Interviewer: What surface of the target does the binder cover?

Designer: A mostly helical face of a DUF3791 domain-containing protein from the FCB group, where hydrophobic side chains lie among charged ones. Every structure and outcome here is a computed prediction, with nothing measured in a lab.

Interviewer: The target sequence is: MDKYRIPYLNMIVRKFAERYSLTLQNAFEYLLKFGGMKYLIDFYEIEHTLPIEDTLDELAATCCDAGGSIK

The starting minibinder, of 85 residues, is: MKRIRRKEKKEKKKKKKKKKKDDDEDDAIEVFLRSIESVSSSSSDIADKIRRIMSLIKRFVKDEGVDDDDRYDLYDLAMMVLMAR

Structure prediction before any mutation:
Amino acid sequence: MDKYRIPYLNMIVRKFAERYSLTLQNAFEYLLKFGGMKYLIDFYEIEHTLPIEDTLDELAATCCDAGGSIK
Amino acid sequence: MKRIRRKEKKEKKKKKKKKKKDDDEDDAIEVFLRSIESVSSSSSDIADKIRRIMSLIKRFVKDEGVDDDDRYDLYDLAMMVLMAR
Repeated sequence: MDKYRIPYLNMIVRKFAERYSLTLQNAFEYLLKFGGMKYLIDFYEIEHTLPIEDTLDELAATCCDAGGSIK
Repeated sequence: MKRIRRKEKKEKKKKKKKKKKDDDEDDAIEVFLRSIESVSSSSSDIADKIRRIMSLIKRFVKDEGVDDDDRYDLYDLAMMVLMAR
């Protein structure tokens, strides 16, 4: 039922970690804590059709609005 | 684009409805990921954490019907919390 979202989440966490120079552990925990994972899960139908770079921008903004900080 | 036309469902604008949008709670994947994080944050040793995470994966696979093809992606995703590299 949610099988297509699992590979997508896997890819996005890896790309987020690469873009912001985080470990996979830190990227996973950051996105989960500050609403990034929920965003990806809730908006999968839209986000998986968009350029990855745009999705990463939105995740960073969404997490920052929720109190997160990435240097 | 037709998928973008679903923009009226953009959760950012409907955040007030979103708090009750999913009356059956959070998505199963979100619940799973939070459980994985909780195990990772515990004071248990690494071997115990691995056992607990594998148990969570096994349950998720059974409950959600994850195909064999997707199980590696699931394991890979779940184990990220233990990989401090």

What happens with I29M and D76E?

Designer: Predicted affinity falls sharply. In the starting binder, I29 in helix 2 rests against target R5 and I41, while D76 in helix 4 hydrogen-bonds to target N10 and forms a salt bridge with R14. Both replacements keep their chemical class but reach farther, which may spoil the fit. The variant cannot be placed reliably, and neither change can be blamed alone.

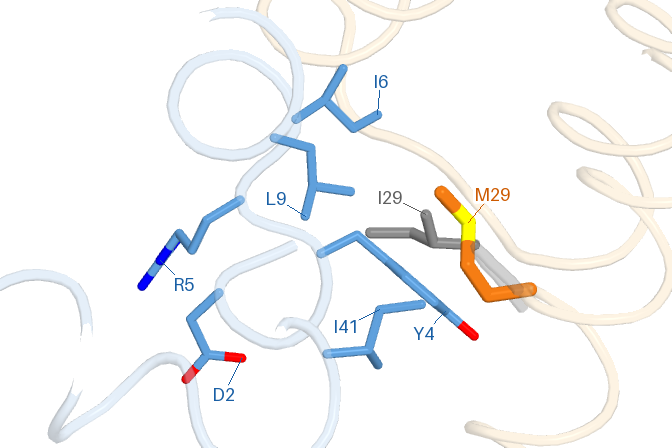
I29M near target R5, I6 and I41, with the old side chain gray, the new one orange and target residues blue. Each close-up shows one of several predicted models, with close polar atoms joined by dashes; a bond that most other predictions lack is treated as absent in the text.

Interviewer: How about I29T with F60W?

Designer: The pair is predicted to be very harmful. Threonine puts a smaller, polar group beside target I41, and tryptophan enlarges a helix 3 residue that meets target I6. Either could disturb hydrophobic packing, but there is no dependable structure to show it.

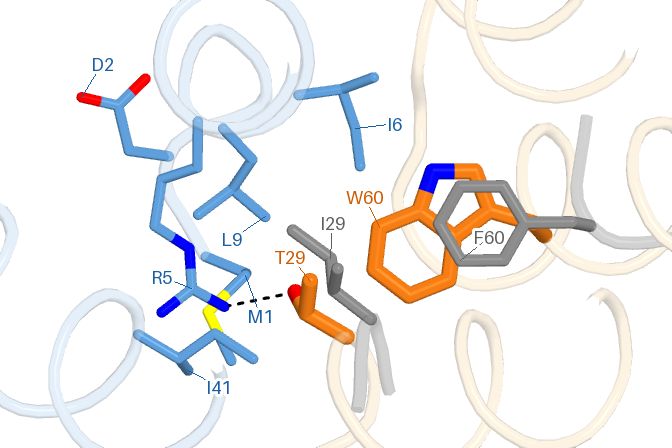
I29T and F60W beside target R5, I6 and I41.

Interviewer: And R3I with E30K?

Designer: The predicted effect is strongly negative. Binder R3 in helix 1 has no stable contact, whereas E30 in helix 2 forms a salt bridge with target K38. Lysine there would plausibly turn attraction into repulsion, though the changes come together and the binding arrangement is uncertain.

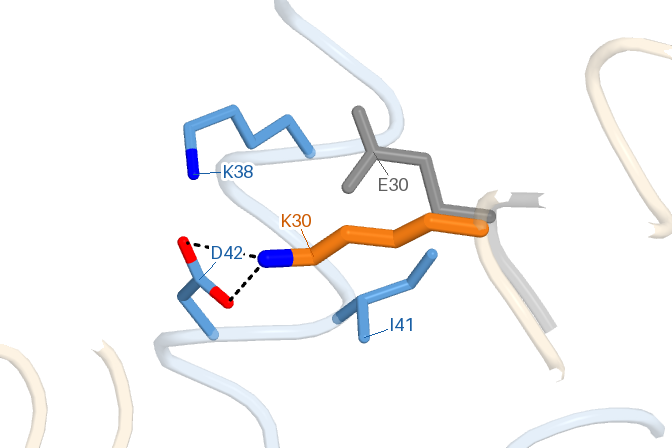
E30K near target K38, I41 and D42.

Interviewer: What do L74S, L77N, M80T and V81H do?

Designer: Predicted affinity falls steeply. These helix 4 residues originally cover target I6, L9, V13, L24 and F28, among others. Making all four more polar probably strips away a hydrophobic face, and no convincing complex emerges.

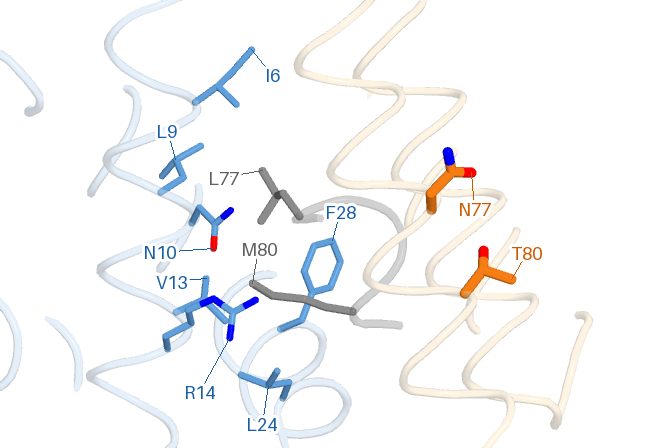
M80T and L77N, laid onto the earlier design's pose, near target L9, V13 and F28.

Interviewer: What about M83G alone?

Designer: It is predicted to be harmless, with no gain. Binder M83, in the tail after helix 4, only grazes target L24 and Q25, and glycine still brushes Q25, so there seems little to lose. The starting sequence remains the working design.

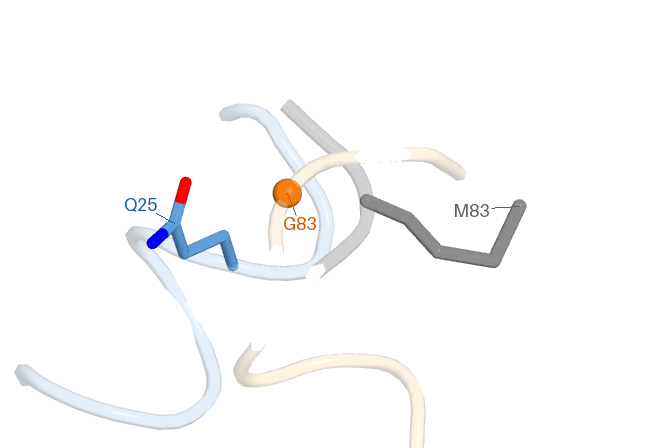
M83G beside target Q25.

Interviewer: Suppose E30Q, E37L, M83W and A84N come together?

Designer: They are predicted to be very harmful. Binder L37 in helix 2 removes a negative charge near target E29 and reaches F28, but binder Q30 loses the salt bridge to target K38. The new tail residues make little contact. The binder also shifts, breaking salt bridges to target R5 and K3 and a hydrogen bond to N10, which may outweigh any local gain.

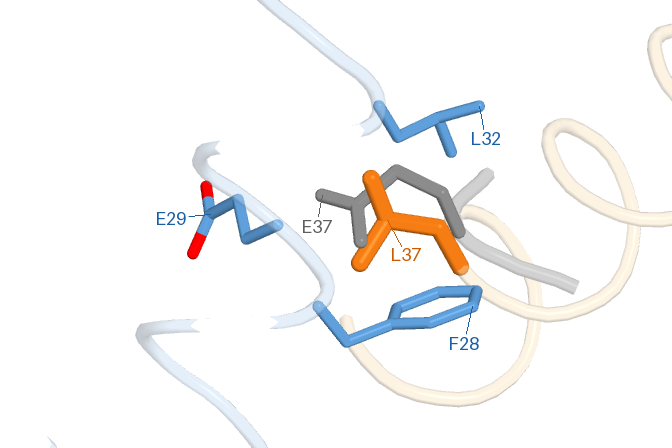
E37L with target F28, E29 and L32.

Interviewer: And E30L, E37S, D69E and V81P?

Designer: Predicted affinity rises, and all four enter the working design. Binder L30 trades a salt bridge for packing against target M37, K38 and I41, while binder D26 takes over pairing with that lysine. Binder S37 replaces a likely repulsion from target E29 with a hydrogen bond, and binder S40 adds another. In helix 4, E69 only skims target K3, and P81 keeps valine's contacts with target Q25 and F28. The helix 2 chemistry looks better matched, but no change is isolated.

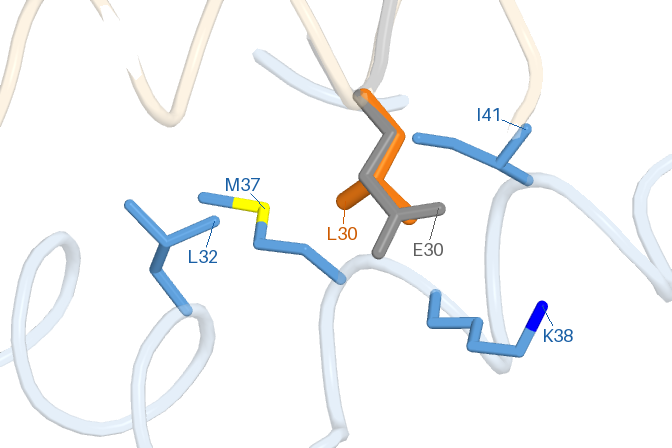
E30L among target M37, K38 and I41.

Interviewer: From there, what do I29L and A84L give?

Designer: Predicted affinity holds about level, so neither is kept. Binder L29 retains target I6 and I41 and exchanges R5 for L9, suggesting that a similar branched hydrophobe fits. In the tail, L84 hardly reaches the target, much like alanine.

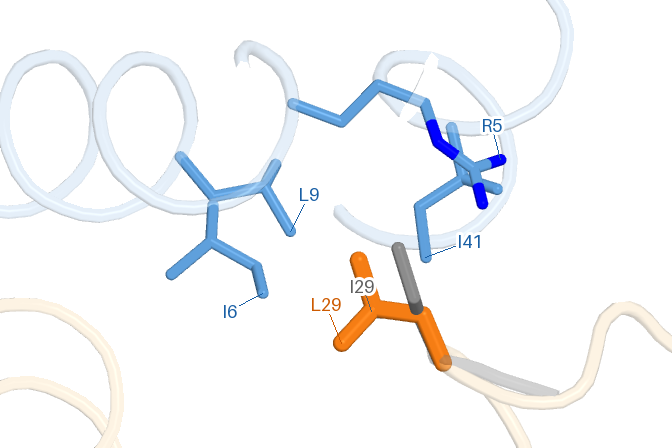
I29L with target R5, I6, L9 and I41.

Interviewer: How does the design with L33Y and R85I fare?

Designer: The predicted effect is negative. In helix 2, Y33 keeps leucine's contacts with target F28 and M37 and adds L32. However, the binder's terminal residue loses its backbone hydrogen bond to target L24, and binder M80 loses contact with that leucine too. Either tyrosine's bulk or a loosened tail could be responsible.

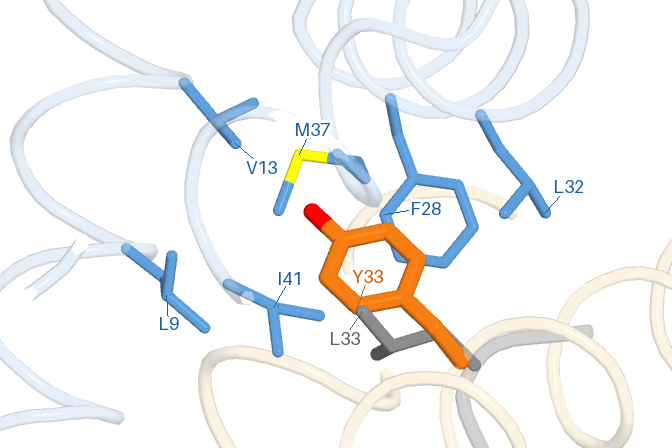
L33Y near target F28, L32 and M37.

Interviewer: What about K13Q with M83G?

Designer: The predicted effect is neutral, and the working design stays. In helix 1, K13 only brushes target F43, while Q13 lies against target I46. Binder G83 gives up a backbone hydrogen bond that methionine now makes to target Q25, and binder S40 loses its bond to target E29. These contacts may be minor or may offset each other.

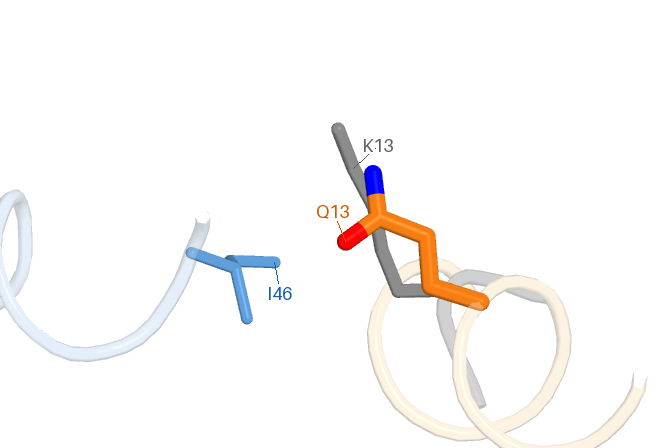
K13Q beside target I46.

Interviewer: And K13E by itself?

Designer: Predicted affinity is essentially unchanged, and the change is not kept. The faint contact with target F43 disappears, while binder D73 gains a hydrogen bond to target N10. Tolerating a charge reversal suggests that position 13 is peripheral.

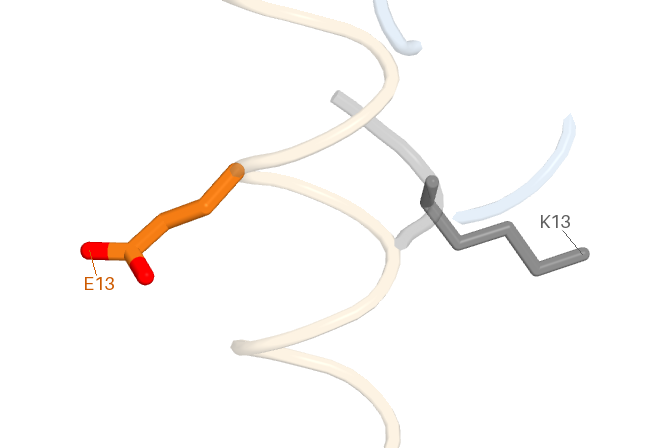
K13E, with the old binder laid onto the new pose and no target residue close enough to draw.

Interviewer: What comes of R6K, I29E, L30W and P81R?

Designer: Predicted affinity falls a long way. Binder E29 and R81 gain salt bridges to target R5 and E29, respectively, but both put charge against hydrophobic surface, which may be costly. Bulky W30 touches target L32 instead of M37, and K6 loses arginine's contact with target D54. Binder D26 also parts from target K38, and binder D27 approaches the like-charged target D42. New salt bridges alone are a poor guide here.

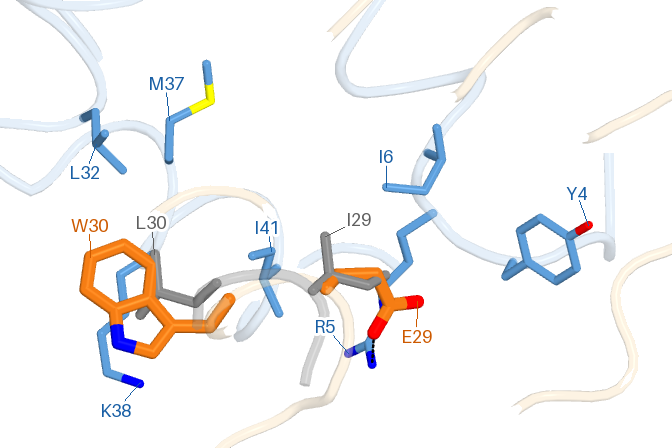
I29E and L30W near target R5, L32, K38 and I41.

Interviewer: What does R6K do alone?

Designer: It is predicted to be harmless, though it is not adopted. This helix 1 residue again loses its contact with target D54, so the previous fall probably stems from the other three changes.

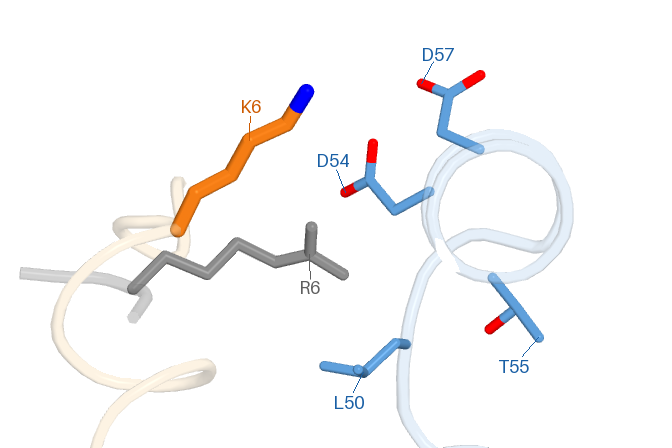
R6K near target L50 and D54.

Interviewer: How about K13Q with D67P?

Designer: The pair is predicted to be helpful and joins the working design. Binder Q13 has no lasting contact here, and loop residue 67 now grazes target Y4 instead of K3. Nearby, binder V66 gains packing against target I6 and binder D73 bonds to target N10, while binder D70 leaves target K3. Proline may stiffen the loop before helix 4 usefully, but it is never tried alone.

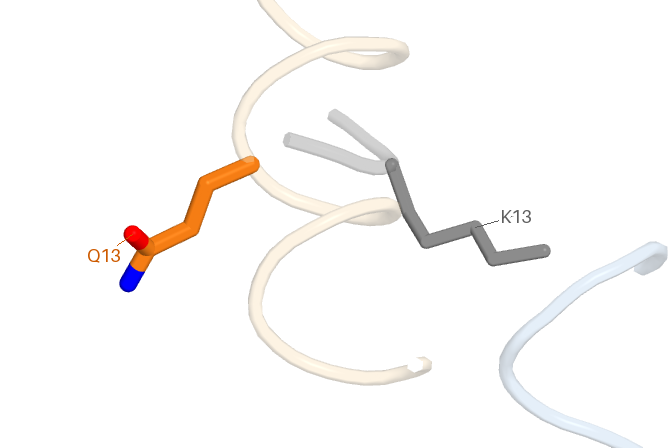
K13Q, with the old binder laid onto the new pose and no target residue within drawing range.

Interviewer: And D70A?

Designer: Predicted affinity rises, and the change is carried forward. Both side chains sit against target P7, and alanine plausibly suits that nonpolar ring better while also favoring the helix. Elsewhere, binder R6 gains contacts with target L50 and P51, and binder I29 with target M1, although binder S40 loses its hydrogen bond to target E29.

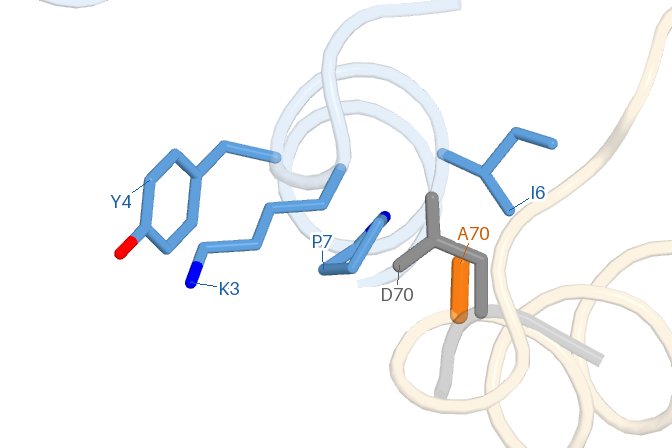
D70A near target K3, I6 and P7.

Interviewer: What does M83G do in this setting?

Designer: Predicted affinity stays about the same, so methionine remains. Glycine loses the packing against target L24 and the backbone bond to Q25. The binder shifts, with helix 1 gaining contacts at target F43 and I46 and losing others at E47, L50 and P51. The contacts do not clearly explain why this evens out.

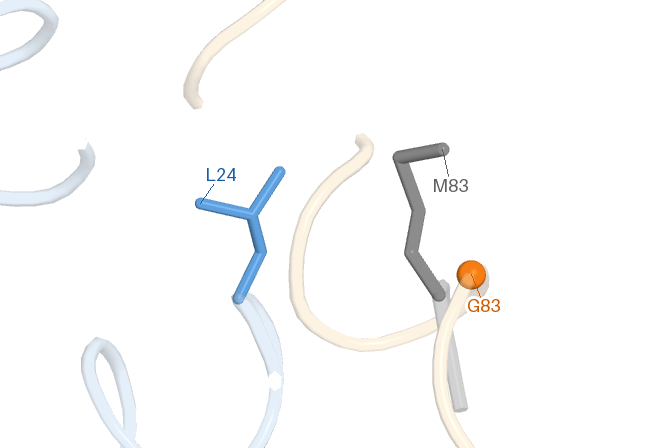
M83G beside target L24.

Interviewer: Which design is best overall?

Designer: The one carrying K13Q, E30L, E37S, D67P, D69E, D70A and V81P. Its predicted affinity is far above the start's, and its interface is modelled with confidence.

Its sequence is: MKRIRRKEKKEKQKKKKKKKKDDDEDDAILVFLRSISSVSSSSSDIADKIRRIMSLIKRFVKDEGVPDEARYDLYDLAMMPLMAR

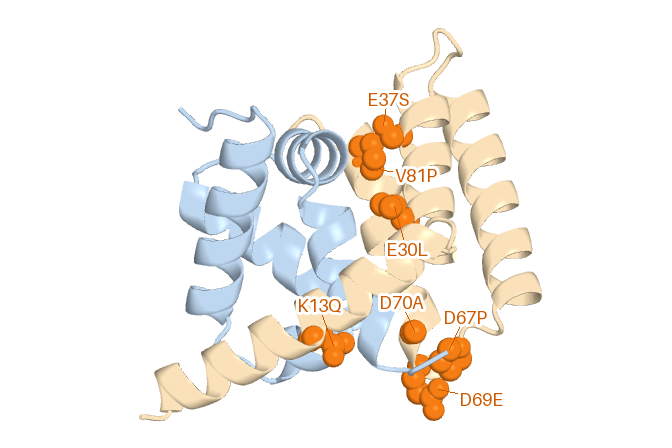
The whole final complex, with the target pale blue, the binder pale orange and side chains that differ from the start as orange spheres.

Interviewer: So what does this target want from a binder?

Designer: The predictions favor a hydrophobic center of moderately sized side chains. Binder I29, L30 and L33 cover target F28, M37 and I41, with leucine also tolerated at 29. Binder L74, L77, M80 and P81 cover target I6, V13, L24 and F28. The clearest single lesson is small, nonpolar alanine at 70, against target P7.

Around that center, they favor complementary polar groups: binder D26, D27 and D76 opposite target K38, R5 and R14, and binder S37 and D73 hydrogen-bonding to target E29 and N10. Proline at 67 may help, while binder positions 6, 13 and 83 tolerate the substitutions tried.

They disfavor designs with a polar helix 4 face, polar or charged residues at 29, lysine facing target K38, or large aromatics at 30 and 33. Those warnings come from combined changes, so each is an inference.